The target is a DUF732 domain-containing protein from Intrasporangiaceae, possibly a single domain of a longer chain.

Target sequence: MALGAATALFALVTLSACSSTDEPSATTEQKQSADANAPQSASADRREQFLPLLRKYHDQLTWPPGRDVTPDEMWQGIAPNSGQVVLDDTAAQGEVGFRNLCAWALTAIDTVKAAKDTADVRKGLLQSQKLMPGGEAFSQAMADELVLDNIEKTQQFVAANKCDDSS

The site combines several helices with adjoining loops and is approached by a 119-residue nanobody, numbered here sequentially rather than by an antibody scheme.

Starting nanobody: QVKLEESGGGLVQAGRSLRLSCAASEHLSSIFLVGWFRQAPGKERESVAVIYSGEISISYADSVKGRFTISRDNAKKTLYLQMNSLKPEDTAVYYCAAFDPKYVPRWSWGQGTQVTVSS

Co-folded model of the target and the binder:
Amino acid sequence: MALGAATALFALVTLSACSSTDEPSATTEQKQSADANAPQSASADRREQFLPLLRKYHDQLTWPPGRDVTPDEMWQGIAPNSGQVVLDDTAAQGEVGFRNLCAWALTAIDTVKAAKDTADVRKGLLQSQKLMPGGEAFSQAMADELVLDNIEKTQQFVAANKCDDSS
Amino acid sequence: QVKLEESGGGLVQAGRSLRLSCAASEHLSSIFLVGWFRQAPGKERESVAVIYSGEISISYADSVKGRFTISRDNAKKTLYLQMNSLKPEDTAVYYCAAFDPKYVPRWSWGQGTQVTVSS
């Protein structure tokens, strides 16, 4: 039963060496003045923490031409709710995988309507599975129907998930 | 974000059955994807069984088809996994998960429940 129950022993690293004494607390009645008086929003601080995670996963996937959703664009959709949620590695993985699958699904619909070859969009749908766990059967079903230029399931996915809404 | 809590795991002899439960903080029918995932030591997490609410369809991993059954009780906000004919290969931590594009983050995961199948 190797659970790895090493509950991260949150290293109760003792603070014996008092390294926290250099927290003069910018709030010690000494006002931080300078031109930093224009406060940055809490949203901007969370953006700086989360964008690198989005970029990490974004760069692992292939994006359709004209529908590359950049980490900044992903953040714009997240920002209104960012202060109330945990934005960690798993959250970034899920966001990127979803946006990528949507991008390829939309591109697949365009490709079939334009009577163009679907090989690249079928590949794109399947590779997005890497970051969209649980969607494997659905992305496979979408890729399979495209072989026959059928977009019914792909259109249903786009509608149910509001892929056009971006936000 | 939906909160999820699994229960029902344990040690069981091969060939026997277990039923996992997952209590959710929301009605499951309002969530685009709910499902069971598992992770064995040293392996990547994999989907086991999922329910999509858009077309009300169910998908199973090939390795569990015919042995496992996913179901939900929307009134009780509970997702189930009935696991029959268990094999040592089914040994893993089992996770309940929910996905919906209206959430941030879009995925919610439970803490997991251990299932160990002995020969």

The target's helices present F98, F138 and F157 along with the polar E95, R99 and N161, while its loops contribute V85 and M132 to G134. All structures are computed, and the effect of each replacement is likewise inferred from prediction rather than measured. Each mutant is compared with the parent sequence, the best design up to that point. Residues belong to the binder unless assigned to the target.

For R106->H, the predicted effect on binding is strongly unfavorable. In CDR3, R106 lies against target F98 and forms a salt bridge with target E95, despite the like charge of target R99 nearby. Histidine, shorter and mostly neutral, probably cannot sustain that bridge, and no reliable complex emerges.

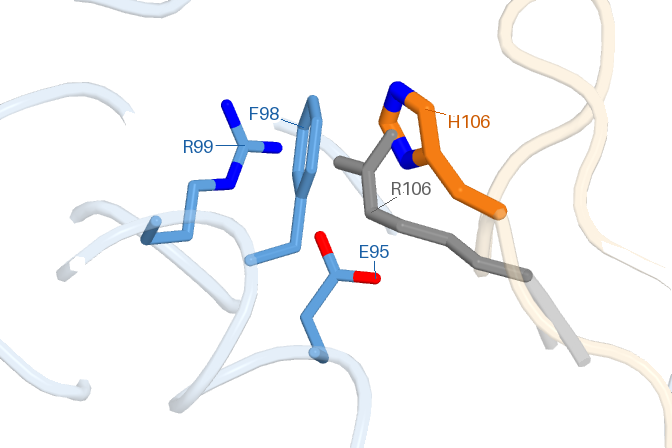
R106->H beside target E95, F98 and R99, with the old side chain gray, the new one orange and target residues blue. Only one of the repeated predictions is pictured each time, with dashes for its possible hydrogen bonds; the text goes by what most predictions agree on, which may be fewer bonds.

Were the binder to take on E55->L + P101->Y + R106->W, a large loss of binding would be expected. E55 has no stable contact, but P101 rests on target F98 and N161. Two bulky rings may crowd this patch as the salt bridge disappears, although the mutant cannot be placed with confidence.

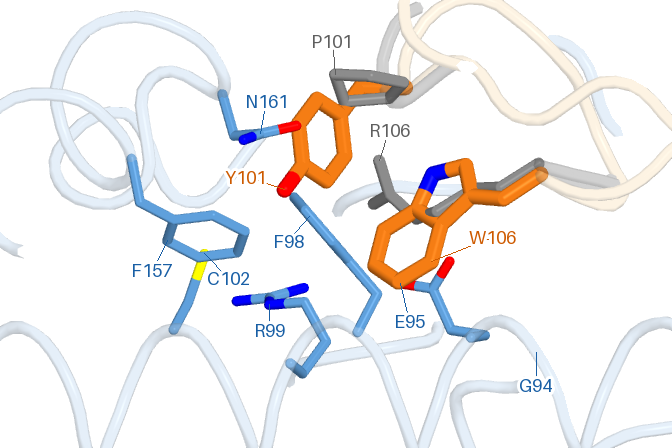
R106->W and P101->Y laid onto the parent pose, near target E95, F98 and N161.

With L33->E + E55->K, the binder's modelled hold loosens sharply, leaving no dependable pose. L33 in CDR1 only grazes target G134, and E55 in CDR2 has no steady partner. Burying a carboxylate beside the target loop could be costly, but neither replacement is tested alone.

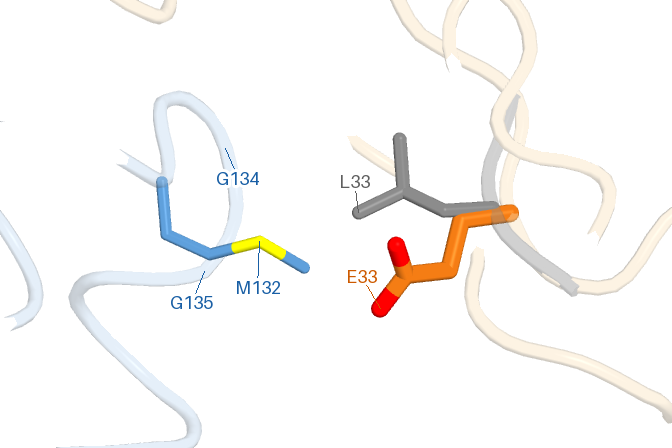
L33->E laid onto the parent pose, near target M132, G134 and G135.

Predicted affinity decreases following F99->L. The CDR3 phenylalanine spans target F98 and M132, whereas leucine reaches only the former. The binder shifts, and although W107 picks up target M132, P101 leaves target F98. The broader ring seems to fill this space better.

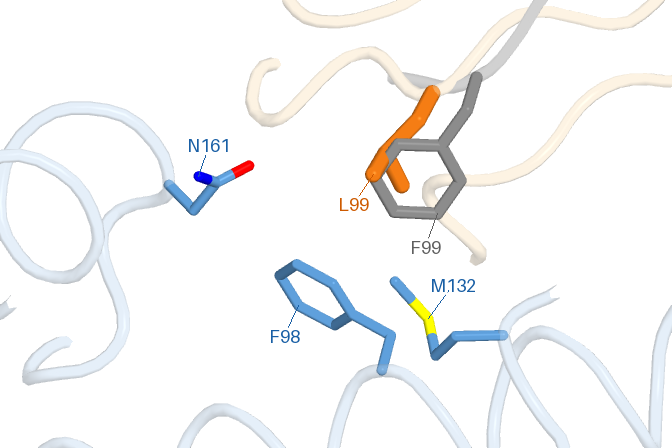
F99->L with target F98, M132 and N161.

S59->L + R106->G is computed to be strongly unfavorable. S59 merely brushes target A137, while glycine removes the whole side chain that engages target E95 and F98. That loss is the likelier reason why no convincing pose is found.

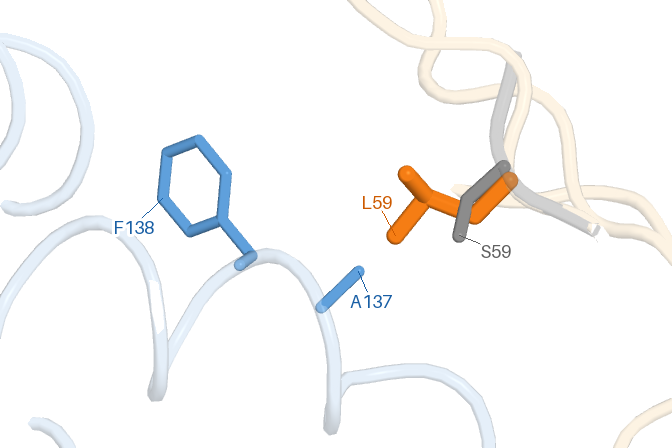
S59->L laid onto the parent pose, near target A137 and F138.

The S59->I + P105->Y + W107->F mutant is predicted to bind worse than the parent sequence. In a shifted pose, I59 meets target A137, Y105 hydrogen-bonds to target D88, and F107 adds target G94 and M132. These gains do not explain the decline.

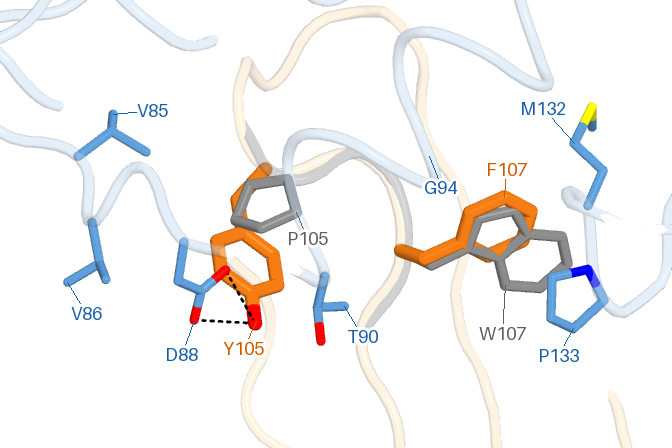
P105->Y and W107->F near target V85, D88, M132 and P133, with the old binder laid onto the new pose.

For I31->F, the predicted effect is favorable, and this mutant becomes the parent sequence. Neither side chain at this CDR1 position touches the target consistently. The pose adjusts and V104 gains target N81, so the benefit may be indirect.

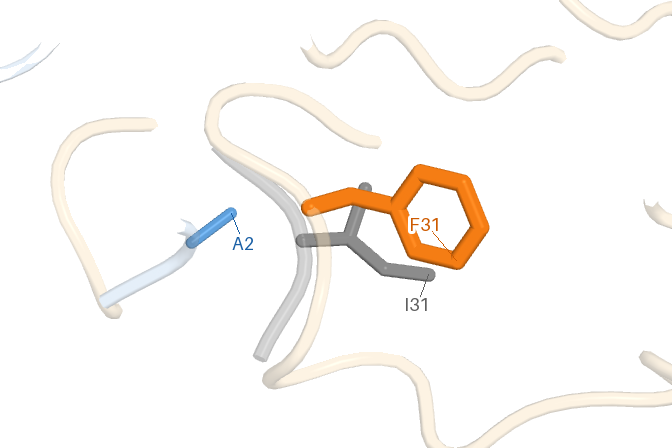
I31->F with target A2.

Were the binder to adopt P105->A, the expected result would be a large loss of binding. P105 sits against target V85 and A91, and its ring restricts the CDR3 backbone. Alanine offers less surface and more freedom, which this parent sequence apparently cannot accommodate, as its placement becomes uncertain.

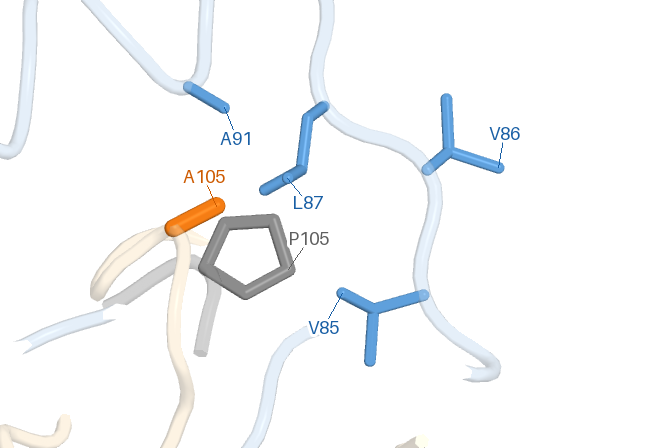
P105->A laid onto the parent pose, near target V85, L87 and A91.

Provided P101->G + K102->S is present, the modelled hold tightens, and both replacements are carried forward. G101 trades packing against target F98 and N161 for a backbone hydrogen bond to the latter. S102 skims target A160 to K162, where lysine had no lasting contact. Either the new bond or the removal of a positive charge near target K162 could help.

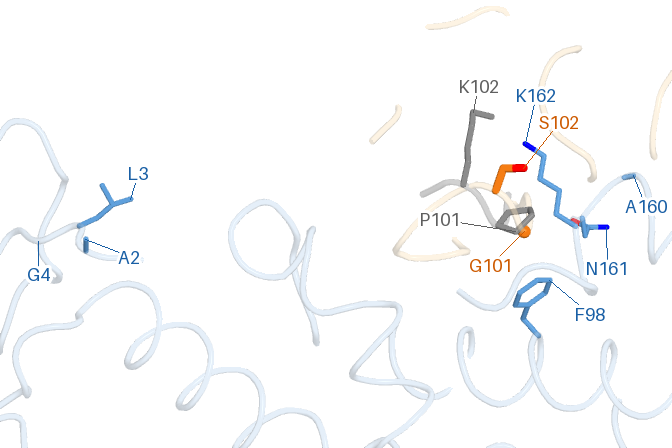
P101->G and K102->S with target F98, A160, N161 and K162.

Computed affinity falls steeply following I56->Y + F99->N + S102->E, and no pose is trustworthy. I56 and S102 have little or no contact to lose. Putting a small polar amide at position 99, against hydrophobic target F98 and M132, is a plausible cause, though not an isolated one.

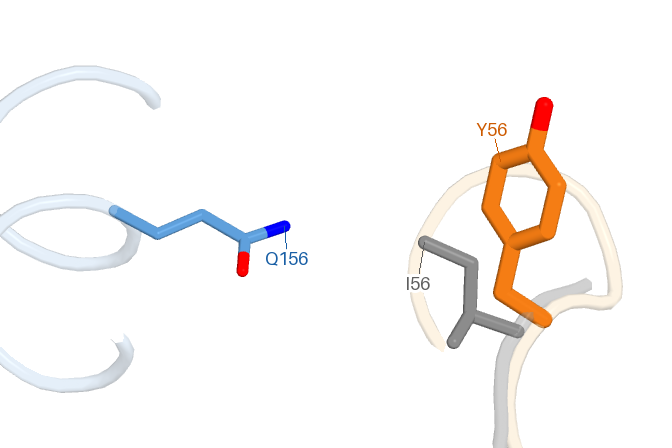
I56->Y laid onto the parent pose, near target Q156.

P105->T is predicted to be strongly unfavorable. Threonine keeps the contact with target V85, and the small changes elsewhere hardly account for the loss. A branched residue may favor a different CDR3 backbone shape.

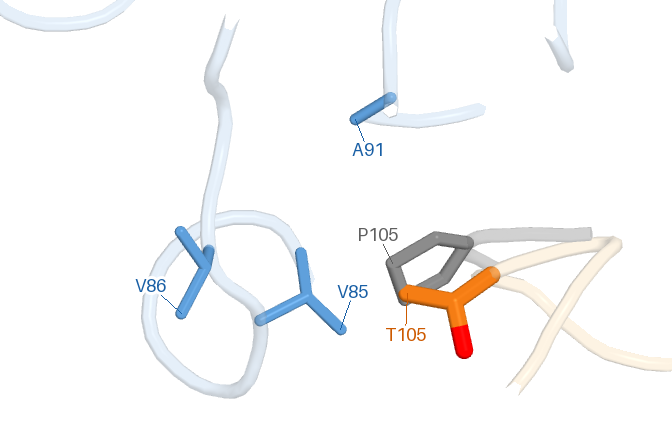
P105->T with target V85, V86 and A91.

Modelled binding of the Y52->D + S102->K + P105->A mutant is far worse than that of the parent sequence. D52 retains target F138 but loses the tyrosine's hydrogen bond to the backbone of target G134, and K102 finds no stable partner. The binder moves so that the A105 backbone bonds to target E95 while R106 loses its salt bridge, probably a poor exchange.

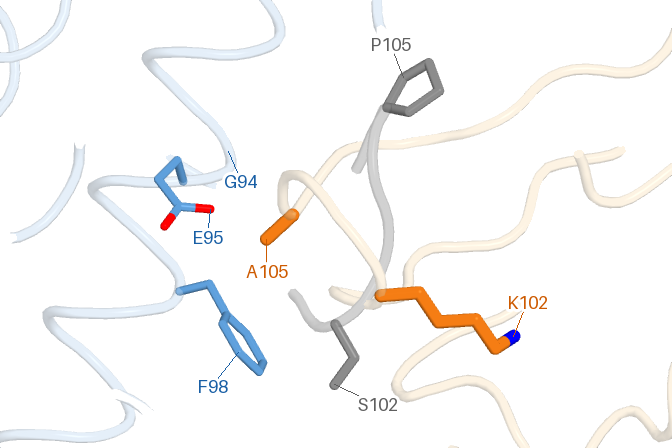
P105->A and S102->K with target G94, E95 and F98, the old binder laid onto the new pose.

For S53->N + R106->L + W107->Q, the prediction is strongly unfavorable, with no well-defined complex. S53 has no regular contact, but leucine cannot pair with target E95, and glutamine removes the ring lying on target P133. The CDR3 replacements are therefore the likelier causes.

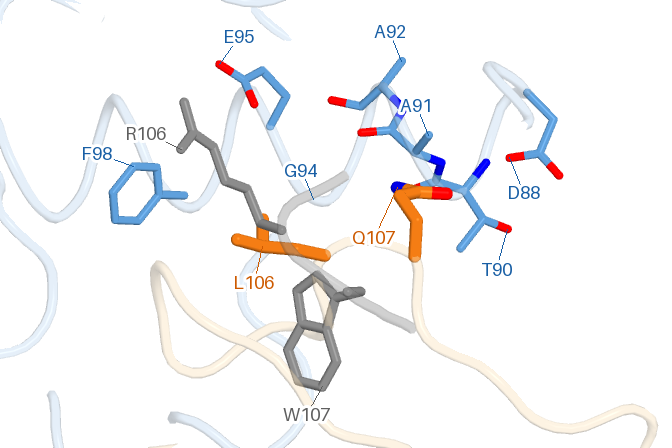
R106->L and W107->Q laid onto the parent pose, near target A91, G94, E95 and F98.

Taking on Y52->W + S59->L + R106->L would be expected to weaken binding greatly. The first two enlarge CDR2 side chains beside target G134 to F138, and the third again removes the charge facing target E95. Without a credible pose, their effects cannot be separated.

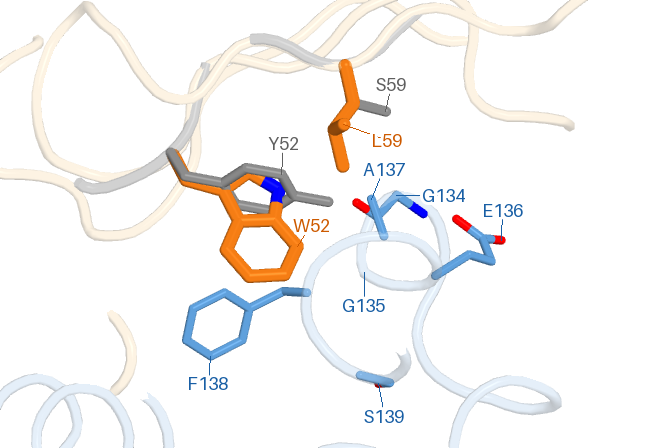
Y52->W and S59->L laid onto the parent pose, near target G134, A137 and F138.

With Y52->D + G101->P + P105->A, the predicted hold tightens, giving a new parent sequence. The restored P101 lies on target F98 and N161, D52 keeps target F138, and A105 only skirts the loop around target V85. Elsewhere, L33 gains target G135, V50 gains target G134, and S59 hydrogen-bonds to the backbone of target A137. A smaller residue at 52 may let this face settle closer. The same D52 and A105 fare badly alongside G101 and K102, so their value appears to depend on the rest of CDR3.

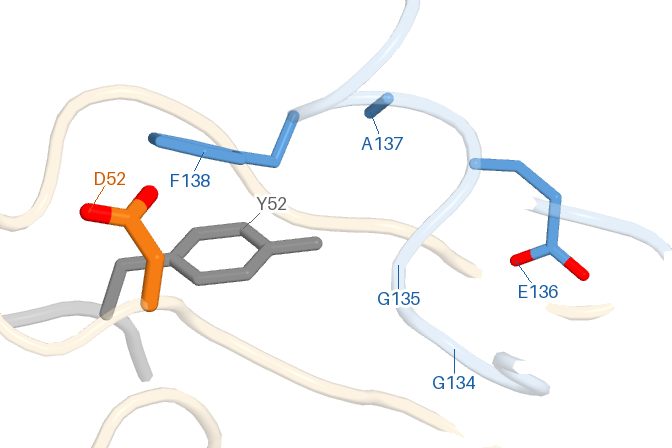
Y52->D with target G134 to F138.

Predicted affinity drops sharply following F99->W + V104->I. Tryptophan keeps target M132 but loses target G94 and F98, while isoleucine keeps target I78 and V85 but loses target N81. The larger side chains may displace the binder, since S59 also gives up a hydrogen bond to the backbone of target G134.

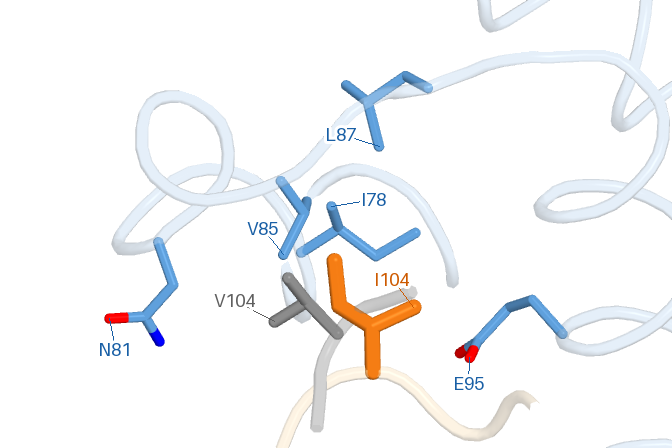
V104->I with target I78, N81 and V85.

F32->V is computed to be strongly unfavorable. In CDR1, F32 nests among target F98, L101, M132, F138, F157 and N161. Valine scarcely reaches this largely hydrophobic pocket and presumably leaves it underfilled.

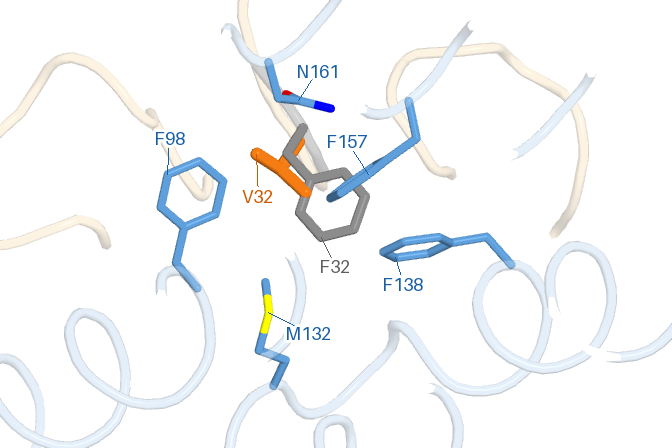
F32->V among target F98, M132, F138, F157 and N161, with the old binder laid onto the new pose.

The F32->M + D52->L + P101->R mutant is predicted to bind far worse than the parent sequence. Methionine misses target L101 and F138, leucine keeps target F138, and arginine adds hydrogen bonds to target N161. As the pose shifts, L33 and V50 leave target G135 and G134, suggesting that the new bonds do not repay the lost packing.

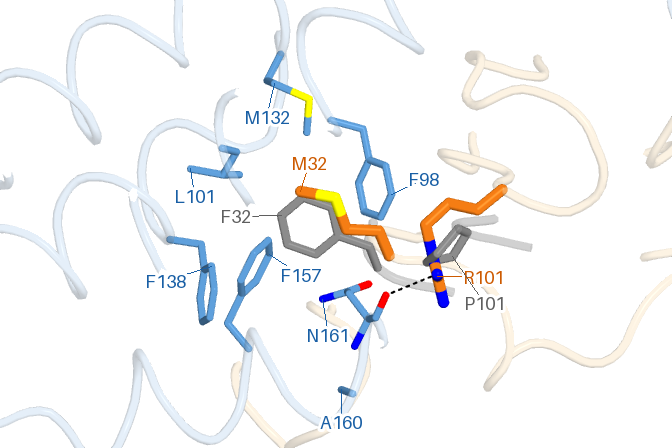
F32->M and P101->R with target F98, L101, F138, F157 and N161.

The best design carries I31->F + Y52->D + K102->S + P105->A. It is predicted to bind far better than the starting nanobody, and its interface is modelled with confidence.

Final sequence: QVKLEESGGGLVQAGRSLRLSCAASEHLSSFFLVGWFRQAPGKERESVAVIDSGEISISYADSVKGRFTISRDNAKKTLYLQMNSLKPEDTAVYYCAAFDPSYVARWSWGQGTQVTVSS

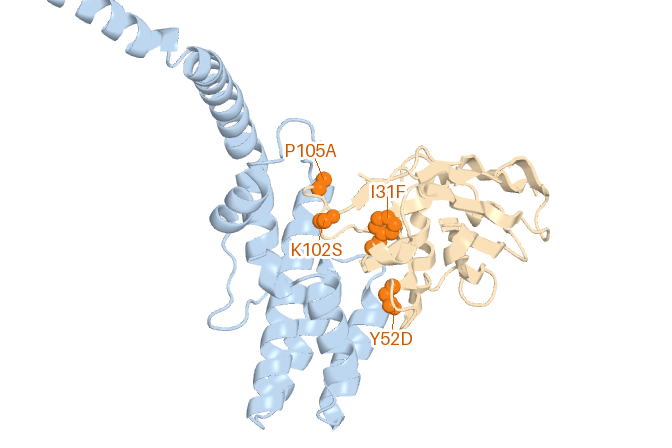
The final complex, with the target pale blue, the binder pale orange and side chains that differ from the start as orange spheres.

The predictions favor a binder that surrounds target F98, with phenylalanine at 32 filling the hydrophobic pocket, phenylalanine at 99 reaching across to target M132, and arginine at 106 pairing with target E95. Around this core, P101 meets target N161 and V104 covers target I78, N81 and V85. In CDR2, compact V50 and D52 lie against target G134 and F138, while S57 and S59 hydrogen-bond to the target backbone. Phenylalanine is also favored at 31, without an evident contact.

They disfavor shrinking F32 or F99, and every mutant lacking R106 fares far worse. Added bulk in CDR3 is best avoided too, though it appears only in combined replacements. Position 105 prefers proline to alanine or threonine when changed alone, and alanine is favored there only in the company of D52, P101 and S102.